Q: A phenylalanine on one of the target's helices sits ringed by side chains from an 88-residue minibinder. The target is a DUF192 domain-containing protein from Methanosarcinaceae.

Target sequence: MILKSNGNTVASDVEFATTFFSQSKGLMFKKNVPNDYALVFVFDKPIKTSVHMLFVRFPIDVLFLDDSKRIIKATTLKPWLGTSSSEKIVKYIIEMKQHKISEHGLVEGEQLFFDVP

Starting binder: MKIKEVVELSKEEAKEFAEELSEYLGVEIEPEIIDLNKSLYNSDNYRPYFAPPSFDEDGNFVLDIYIVDEDGNPVTLFRFIERPKKNQ

The two are predicted to dock like this:
């Protein structure tokens, strides 16, 4: 479950990408994901990185989070051709279906709450 | 975690990915795990990148996953390649 500080639920069906291949694959080959789904990338150490949309067939909302789980960048990527760089070191990336940023009013500087397994 | 350990832990997932890619493309894809230079064994820089999909000189589909070493050189860790067919 991913929460805002006010207790609002951003996502209730959370998967964690903690392995080399799960992080490489992301949402590749999927037709869609449910509105309450999120994929959370967990890096061993904070890194600068980018997100690609190779074989990703639908638009997604992407959040880059620092070590404190604070949003440092929020963006929407188009299928196949979208790309975004973190520009700063990040500890987490969250991928969700399109419109989650606007639906929940997610902004840079906001801290999110979730338990990493 | 070090690149050598990452490669070993990823072998089964590489096979699963090749199966998914085969189904998606409609051709048989074989995973190759590239033998690492020993100078990379202890590197902790294992952030993966996909190379652009390509075709080899025989027309087979190729998709590589690589890391960037300390000198800035790409090093392929996994290659997903279309299995050549014998039709002669």
């Amino acid at each position: 479950m991913i929460l805002k500080s006010n207790g609002n639920t951003v996502a209730s069906d959370v998967e964690f990408a903690t392995t080399f291949f799960s992080q490489s694959k992301g949402l590749m080959f999927k037709k869609n994901v449910p509105n309450d789904y999120a994929l959370v990338f967990v890096f061993d150490k904070p890194i600068k990185t980018s997100v690609h949309m190779l074989f990703v067939r639908f638009p997604i909302d992407v959040l880059f989070l620092d070590d404190s789980k604070r949003i440092i960048k929020a963006t929407t990527l188009k299928p196949w051709l979208g790309t975004s760089s973190s520009e700063k070191i990040v500890k987490y990336i969250i991928e969700m279906k399109q419109h989650k940023i606007s639906e929940h009013g997610l902004v840079e500087g906001e801290q999110l709450f979730f338990d990493v397994p | 975690m070090k690149i050598k350990e990452v490669v070993e832990l990823s072998k089964e997932e590489a096979k699963e990915f090749a199966e998914e890619l085969s189904e998606y493309l409609g051709v048989e894809i074989e995973p190759e795990i590239i033998d690492l230079n020993k100078s990379l064994y202890n590197s902790d820089n294992y952030r993966p990148y996909f190379a652009p999909p390509s075709f080899d000189e025989d027309g087979n589909f190729v998709l590589d996953i690589y890391i960037v070493d300390e000198d800035g050189n790409p090093v392929t860790l996994f290659r997903f390649i279309e299995r050549p067919k014998k039709n002669q």

How do they meet?

A: That residue is target Phe21. The binder's first helix runs past it towards target Phe29, Phe55 and Trp80, while the binder's strands cover Phe20 and reach Leu54. All the structures and outcomes here are computed, and none is measured.

Q: How does the first substitution, I65M, affect recognition of the target?

A: Predicted recognition is essentially unchanged. On the binder's fourth strand, methionine touches target Phe20 and Phe21 just as isoleucine does, so either hydrophobic side chain seems to serve. The starting binder remains the working design.

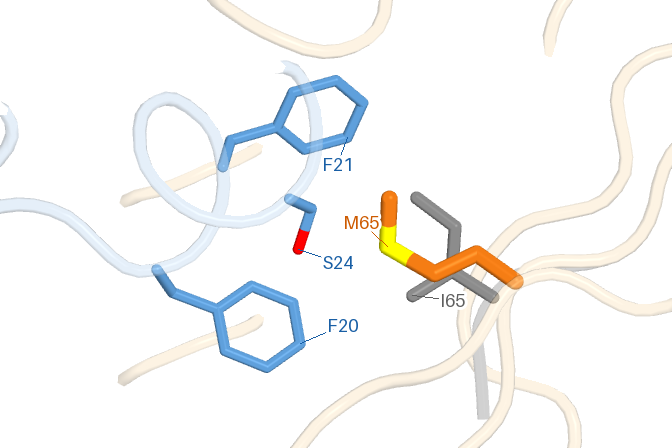
I65M beside target Phe20, Phe21 and Ser24, with the old side chain gray, the new one orange and target residues blue. In every panel, a dashed line is a polar contact in that particular model; only those that persist from model to model count as bonds in the text.

Q: Would K38E+F50L be preferred over the working design?

A: No, neither is predicted to bind better, so the working design stays. Binder loop position 38 has no lasting target contact with either charge. On the second strand, Leu50 keeps the phenylalanine's contacts with target Ser24, Met28 and Leu54 but loses His52. New contacts nearby, including a hydrogen bond from binder Tyr49 to target Thr49, may compensate.

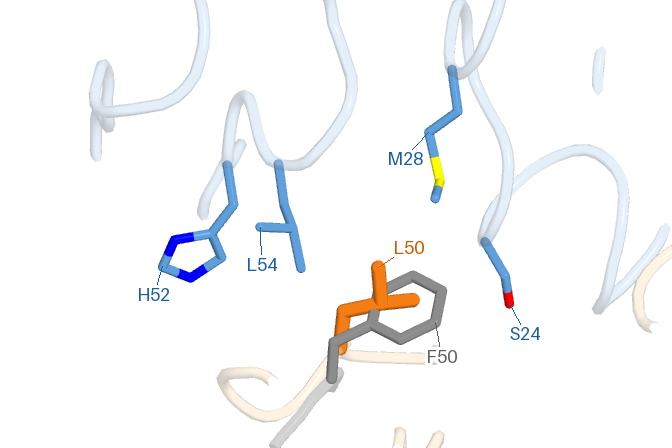
F50L with target Ser24, Met28, His52 and Leu54.

Q: Does N45V+R47K push affinity up or down?

A: Neither way in the prediction, and it is not kept. Binder loop position 45 gains contact with target Phe20. Lys47 still meets target Thr49 and bonds to the Ser50 backbone, but lacks arginine's Ile47 contact and hydrogen bond to Thr49. The salt bridge from binder Asp44 to target Lys45 also goes, so gains and losses may cancel.

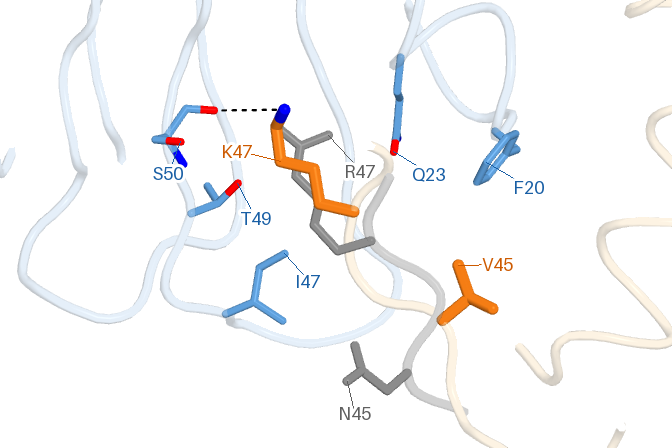
R47K and N45V with target Phe20, Gln23, Ile47, Thr49 and Ser50.

Q: I need something at least as good as the working design. Does L9E clear that bar?

A: Yes, by a wide predicted margin, and this candidate becomes the working design. Neither leucine nor glutamate at this first-helix position keeps contact with the target. Elsewhere, binder Met1 gains a backbone hydrogen bond to target Asp44, while binder Arg47, Phe50 and Ile65 shed some contacts. Glutamate may suit an exposed helix face, but the contacts do not explain so large a gain.

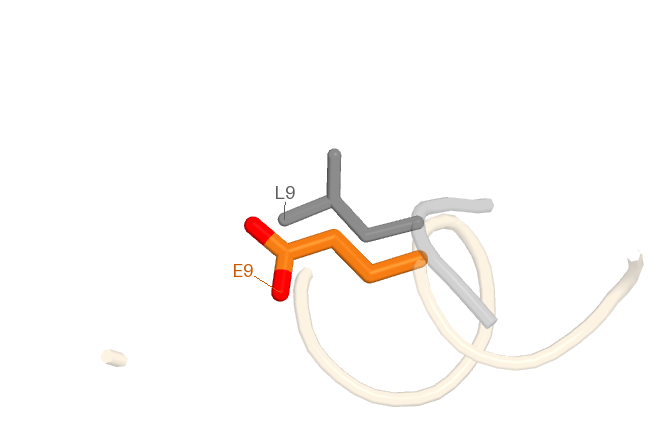
L9E, with no target residue close enough to be drawn.

Q: What does E13Q+F78I do to recognition?

A: Predicted recognition suffers. Binder Glu13, on the helix, hydrogen-bonds to target Thr19, whereas glutamine keeps only the Phe21 contact. On the fifth strand, binder Phe78 lies against both target Phe20 and Phe21, and isoleucine reaches just Phe21. Either loss could be responsible.

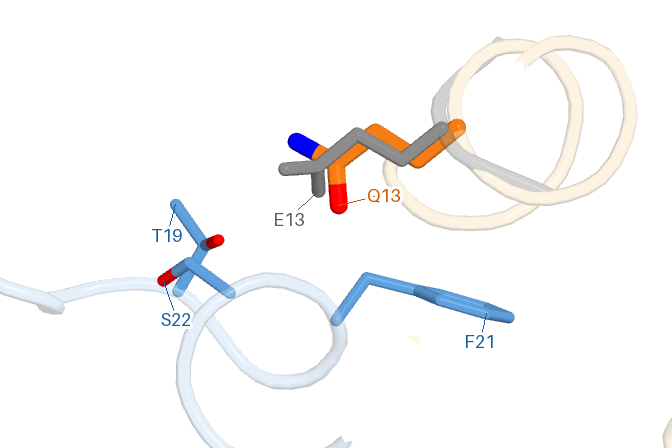
E13Q with target Thr19, Phe21 and Ser22.

Q: Is E13G+A14V preferable for engaging the target?

A: No, the working design is expected to bind better. Binder Val14 meets target Phe21 as alanine does, but Gly13 loses the Thr19 hydrogen bond and only grazes Phe21. Binder Ile65 also leaves target Phe20. Glycine may loosen the helix too, though the substitutions cannot be judged separately.

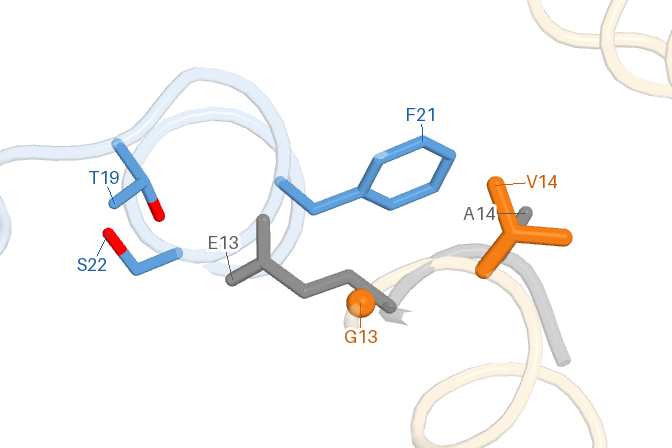
E13G and A14V with target Thr19, Phe21 and Ser22.

Q: Which way does P48I move affinity?

A: Far down, as modelled. Binder Pro48, on the second strand, rests against target Phe20. Isoleucine keeps that contact and adds Gln23 and Ser24, but binder Tyr46 loses its own hold on Phe20. Proline's constrained backbone may shape this strand around the ring in a way that extra contacts cannot replace.

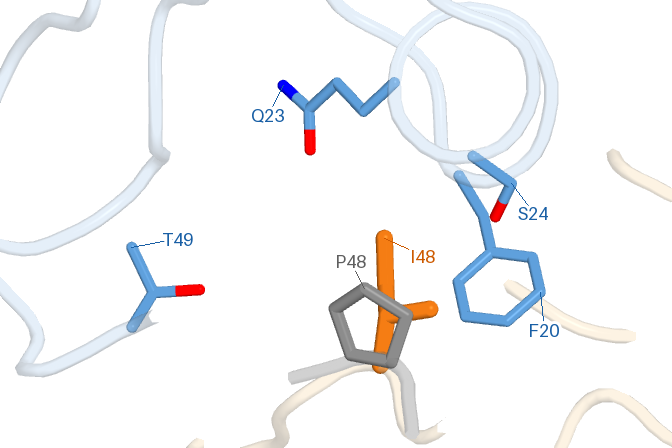
P48I with target Phe20, Gln23, Ser24 and Thr49.

Q: Does L21V+R47S at least match the working design?

A: No, it is predicted to fall short. On the binder helix, Leu21 spans target Phe29 and Phe55, while the shorter valine reaches only Phe29. Binder Arg47 lies against target Thr49, whereas serine merely brushes Thr49 and Phe20. Lost reach at either position could explain the result.

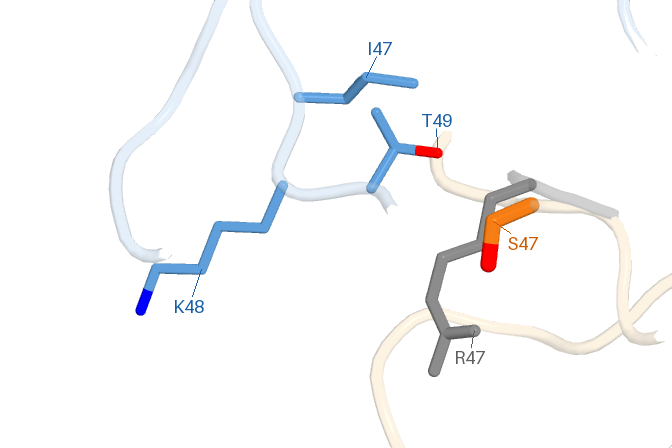
R47S with target Ile47, Lys48 and Thr49.

Q: How is recognition affected by S10A+F78K?

A: It suffers badly in the prediction. Binder Ser10 normally touches target Phe21, and Phe78 touches Phe20 and Phe21. This candidate cannot be placed reliably on the target, so its contacts are unknown. A charged lysine against those rings is a plausible cause, although S10A may contribute.

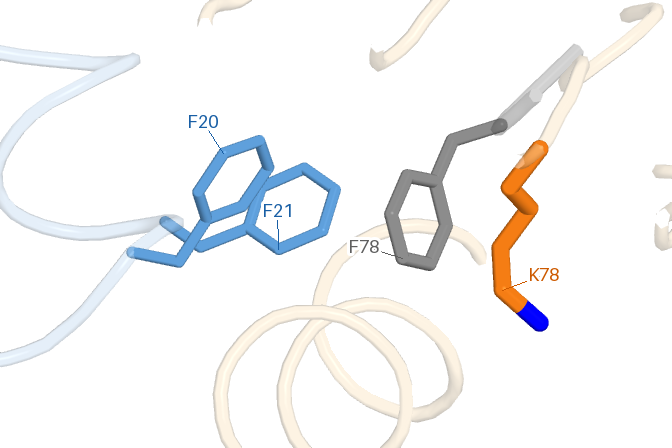
F78K laid onto the earlier design's pose, with target Phe20 and Phe21.

Q: Would Y24L be chosen over the working design?

A: No, the working design has the better predicted binding. Binder Tyr24 extends from the helix to target Phe29, Phe55, Arg57 and Trp80. Leucine retains the phenylalanines but misses Arg57 and Trp80, suggesting that it takes a broad aromatic ring to cover this patch.

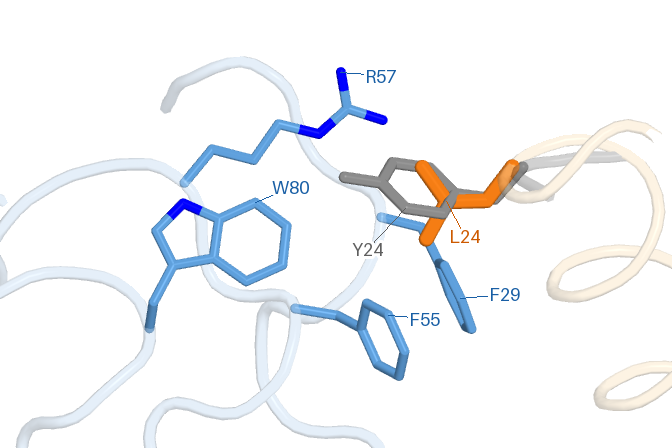
Y24L with target Phe29, Phe55, Arg57 and Trp80.

Q: Does Y66V raise or lower affinity?

A: Neither, by the prediction, so the working design stands. Binder position 66, on the fourth strand, only skims target Phe20 as either tyrosine or valine. The ring seems to add little to the interface.

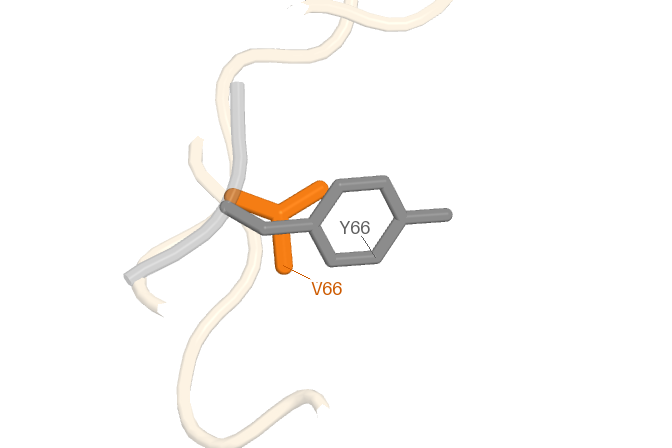
Y66V, with no target residue near enough to be shown.

Q: Is F17Q+Y24D at least as good as the working design?

A: No, it is predicted to fall far short, and no dependable bound arrangement emerges. Binder Phe17 ordinarily sits among target Phe21, Lys25, Met28 and Phe29, next to the patch that Tyr24 covers. Replacing both rings with polar or charged groups probably strips the helix of much of its hydrophobic face.

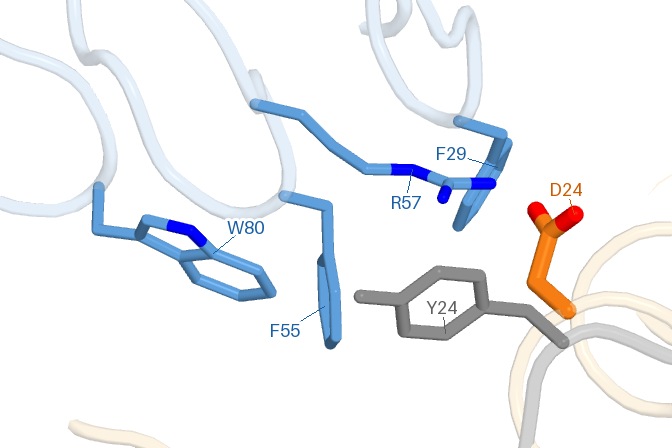
Y24D laid onto the earlier design's pose, with target Phe29, Phe55, Arg57 and Trp80.

Q: What happens to recognition with E13L+F78L?

A: Modelled recognition drops sharply. Binder Leu13 touches target Phe21 but cannot make glutamate's hydrogen bond to Thr19. Leu78 still meets target Phe20 and Phe21, though without an aromatic ring of its own. The missing bond, the missing ring or both may matter.

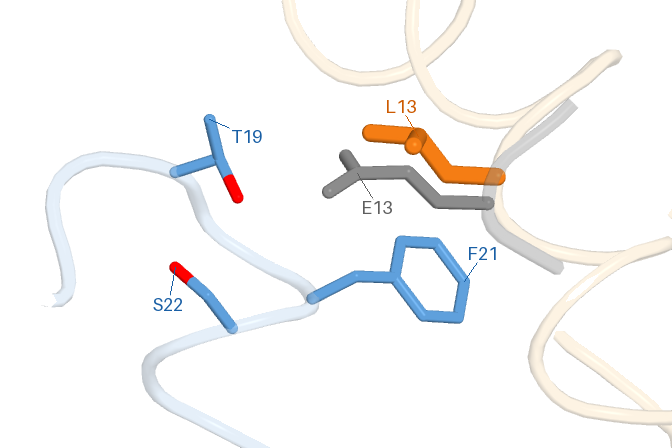
E13L with target Thr19, Phe21 and Ser22.

Q: Would Y46F+F78R be the preferred candidate?

A: No, the working design is predicted to bind far better. Its Tyr46 and Phe78 both adjoin target Phe20, with Phe78 also meeting Phe21, but the candidate's placement is too uncertain to assign contacts. Y46F removes only a hydroxyl, so I suspect the charge at 78, as with lysine, though neither case isolates it.

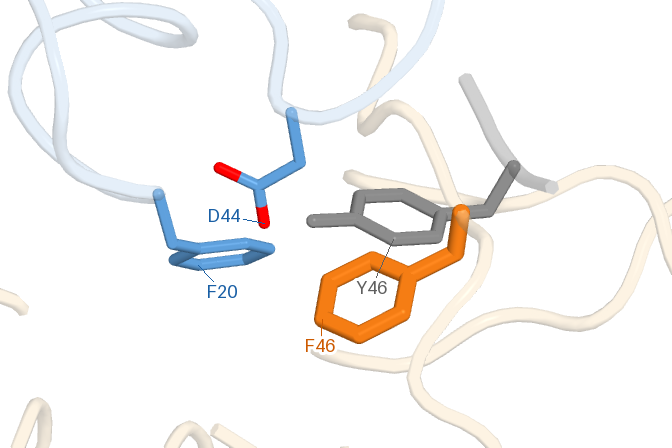
Y46F with target Phe20 and Asp44.

Q: Does D44W+P48I send affinity up or down?

A: Predicted affinity goes steeply down. Tryptophan at binder loop position 44 lies against target Lys45 but gives up aspartate's salt bridge. Ile48 again adds target Gln23 and Ser24 to its Phe20 contact. Since P48I alone causes a large drop, the effect of D44W is unclear.

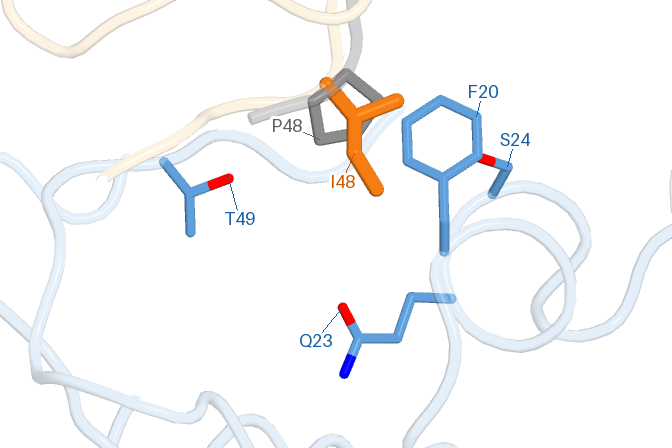
P48I with target Phe20, Gln23, Ser24 and Thr49.

Q: Does Y24F+I67A meet the working design's standard?

A: No, it is computed to fall well below it. Binder Phe24 keeps all of tyrosine's partners. On the fourth strand, Ala67 loses isoleucine's contact with target Phe20. Binder Tyr46 also leaves Phe20 and Met1 loses its bond to target Asp44, although Ile65 regains Phe21. Thinner coverage of Phe20 is a plausible explanation.

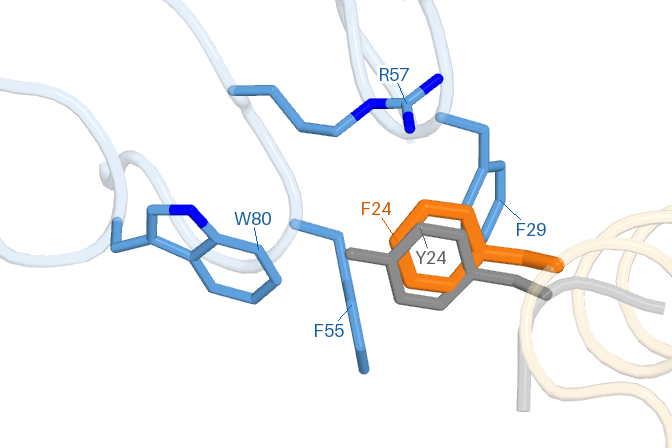
Y24F with target Phe29, Phe55, Arg57 and Trp80.

Q: How does F17Y change recognition?

A: Predicted recognition is much poorer. Binder Tyr17 retains target Phe21, Lys25 and Met28 but loses Phe29. The only addition is a hydroxyl, which may be too bulky or too polar for this largely hydrophobic pocket.

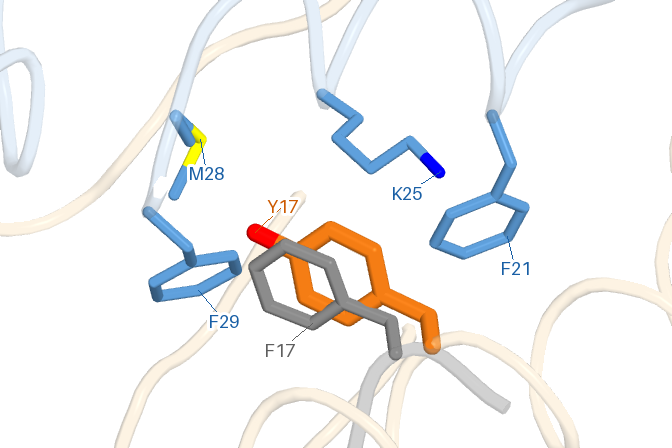
F17Y with target Phe21, Lys25, Met28 and Phe29.

Q: Would Y24F+F50L be preferred over the working design?

A: Yes, it is predicted to bind better and becomes the working design. Binder Phe24 keeps target Phe29, Phe55, Arg57 and Trp80, so those contacts need no hydroxyl. Binder position 50 trades target Ser24 and Met28 for His52 and Leu54, where leucine may fit more comfortably. Neither substitution appears alone, so the gain belongs to the pair.

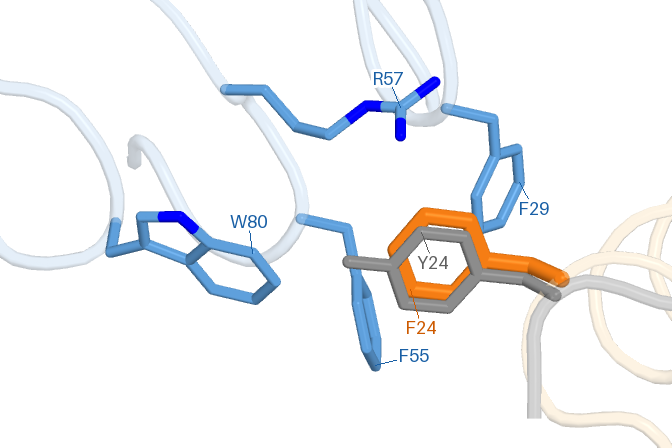
Y24F with target Phe29, Phe55, Arg57 and Trp80.

Q: Which design is best overall?

A: The one carrying L9E+Y24F+F50L. Its interface is modelled with confidence, and its predicted binding is far better than the starting binder's.

Its sequence: MKIKEVVEESKEEAKEFAEELSEFLGVEIEPEIIDLNKSLYNSDNYRPYLAPPSFDEDGNFVLDIYIVDEDGNPVTLFRFIERPKKNQ

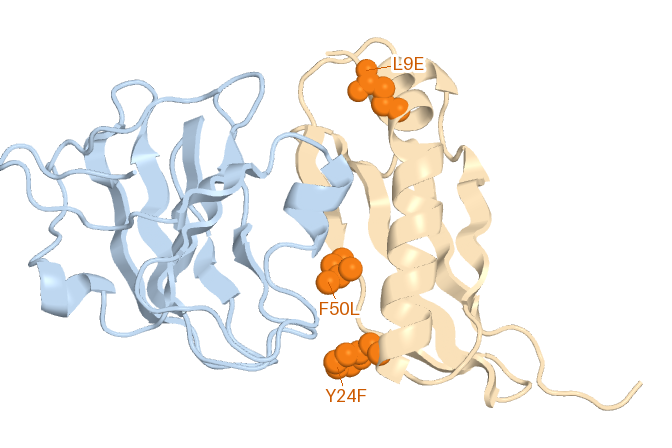
The final complex, with the target pale blue, the binder pale orange and the side chains changed by L9E+Y24F+F50L as orange spheres.

Q: What does this target want from a binder?

A: The predictions favor close hydrophobic coverage of its aromatic residues. On the binder helix, that means phenylalanine at 17, leucine at 21 and an aromatic ring at 24, covering the surface from target Phe21 to Trp80. On the strands, they favor Pro48 against target Phe20, probably supported by Ile67 and Phe78, and Leu50 when it is paired with Phe24. The evidence for 21, 67 and 78 comes only from paired substitutions.

Around that core, the best model keeps polar links from binder Glu13 to target Thr19, Glu20 to Lys25 and Asp44 to Lys45, though their separate value is untested. Glutamate at binder position 9 is strongly favored over leucine despite having no steady contact, while 65 tolerates methionine and 66 valine.

The predictions argue against tyrosine at 17, leucine at 24 and isoleucine at 48. Less certainly, they also discourage replacing Glu13, shortening 21 or 67, and putting a positive charge at 78 against the target's neighboring phenylalanines.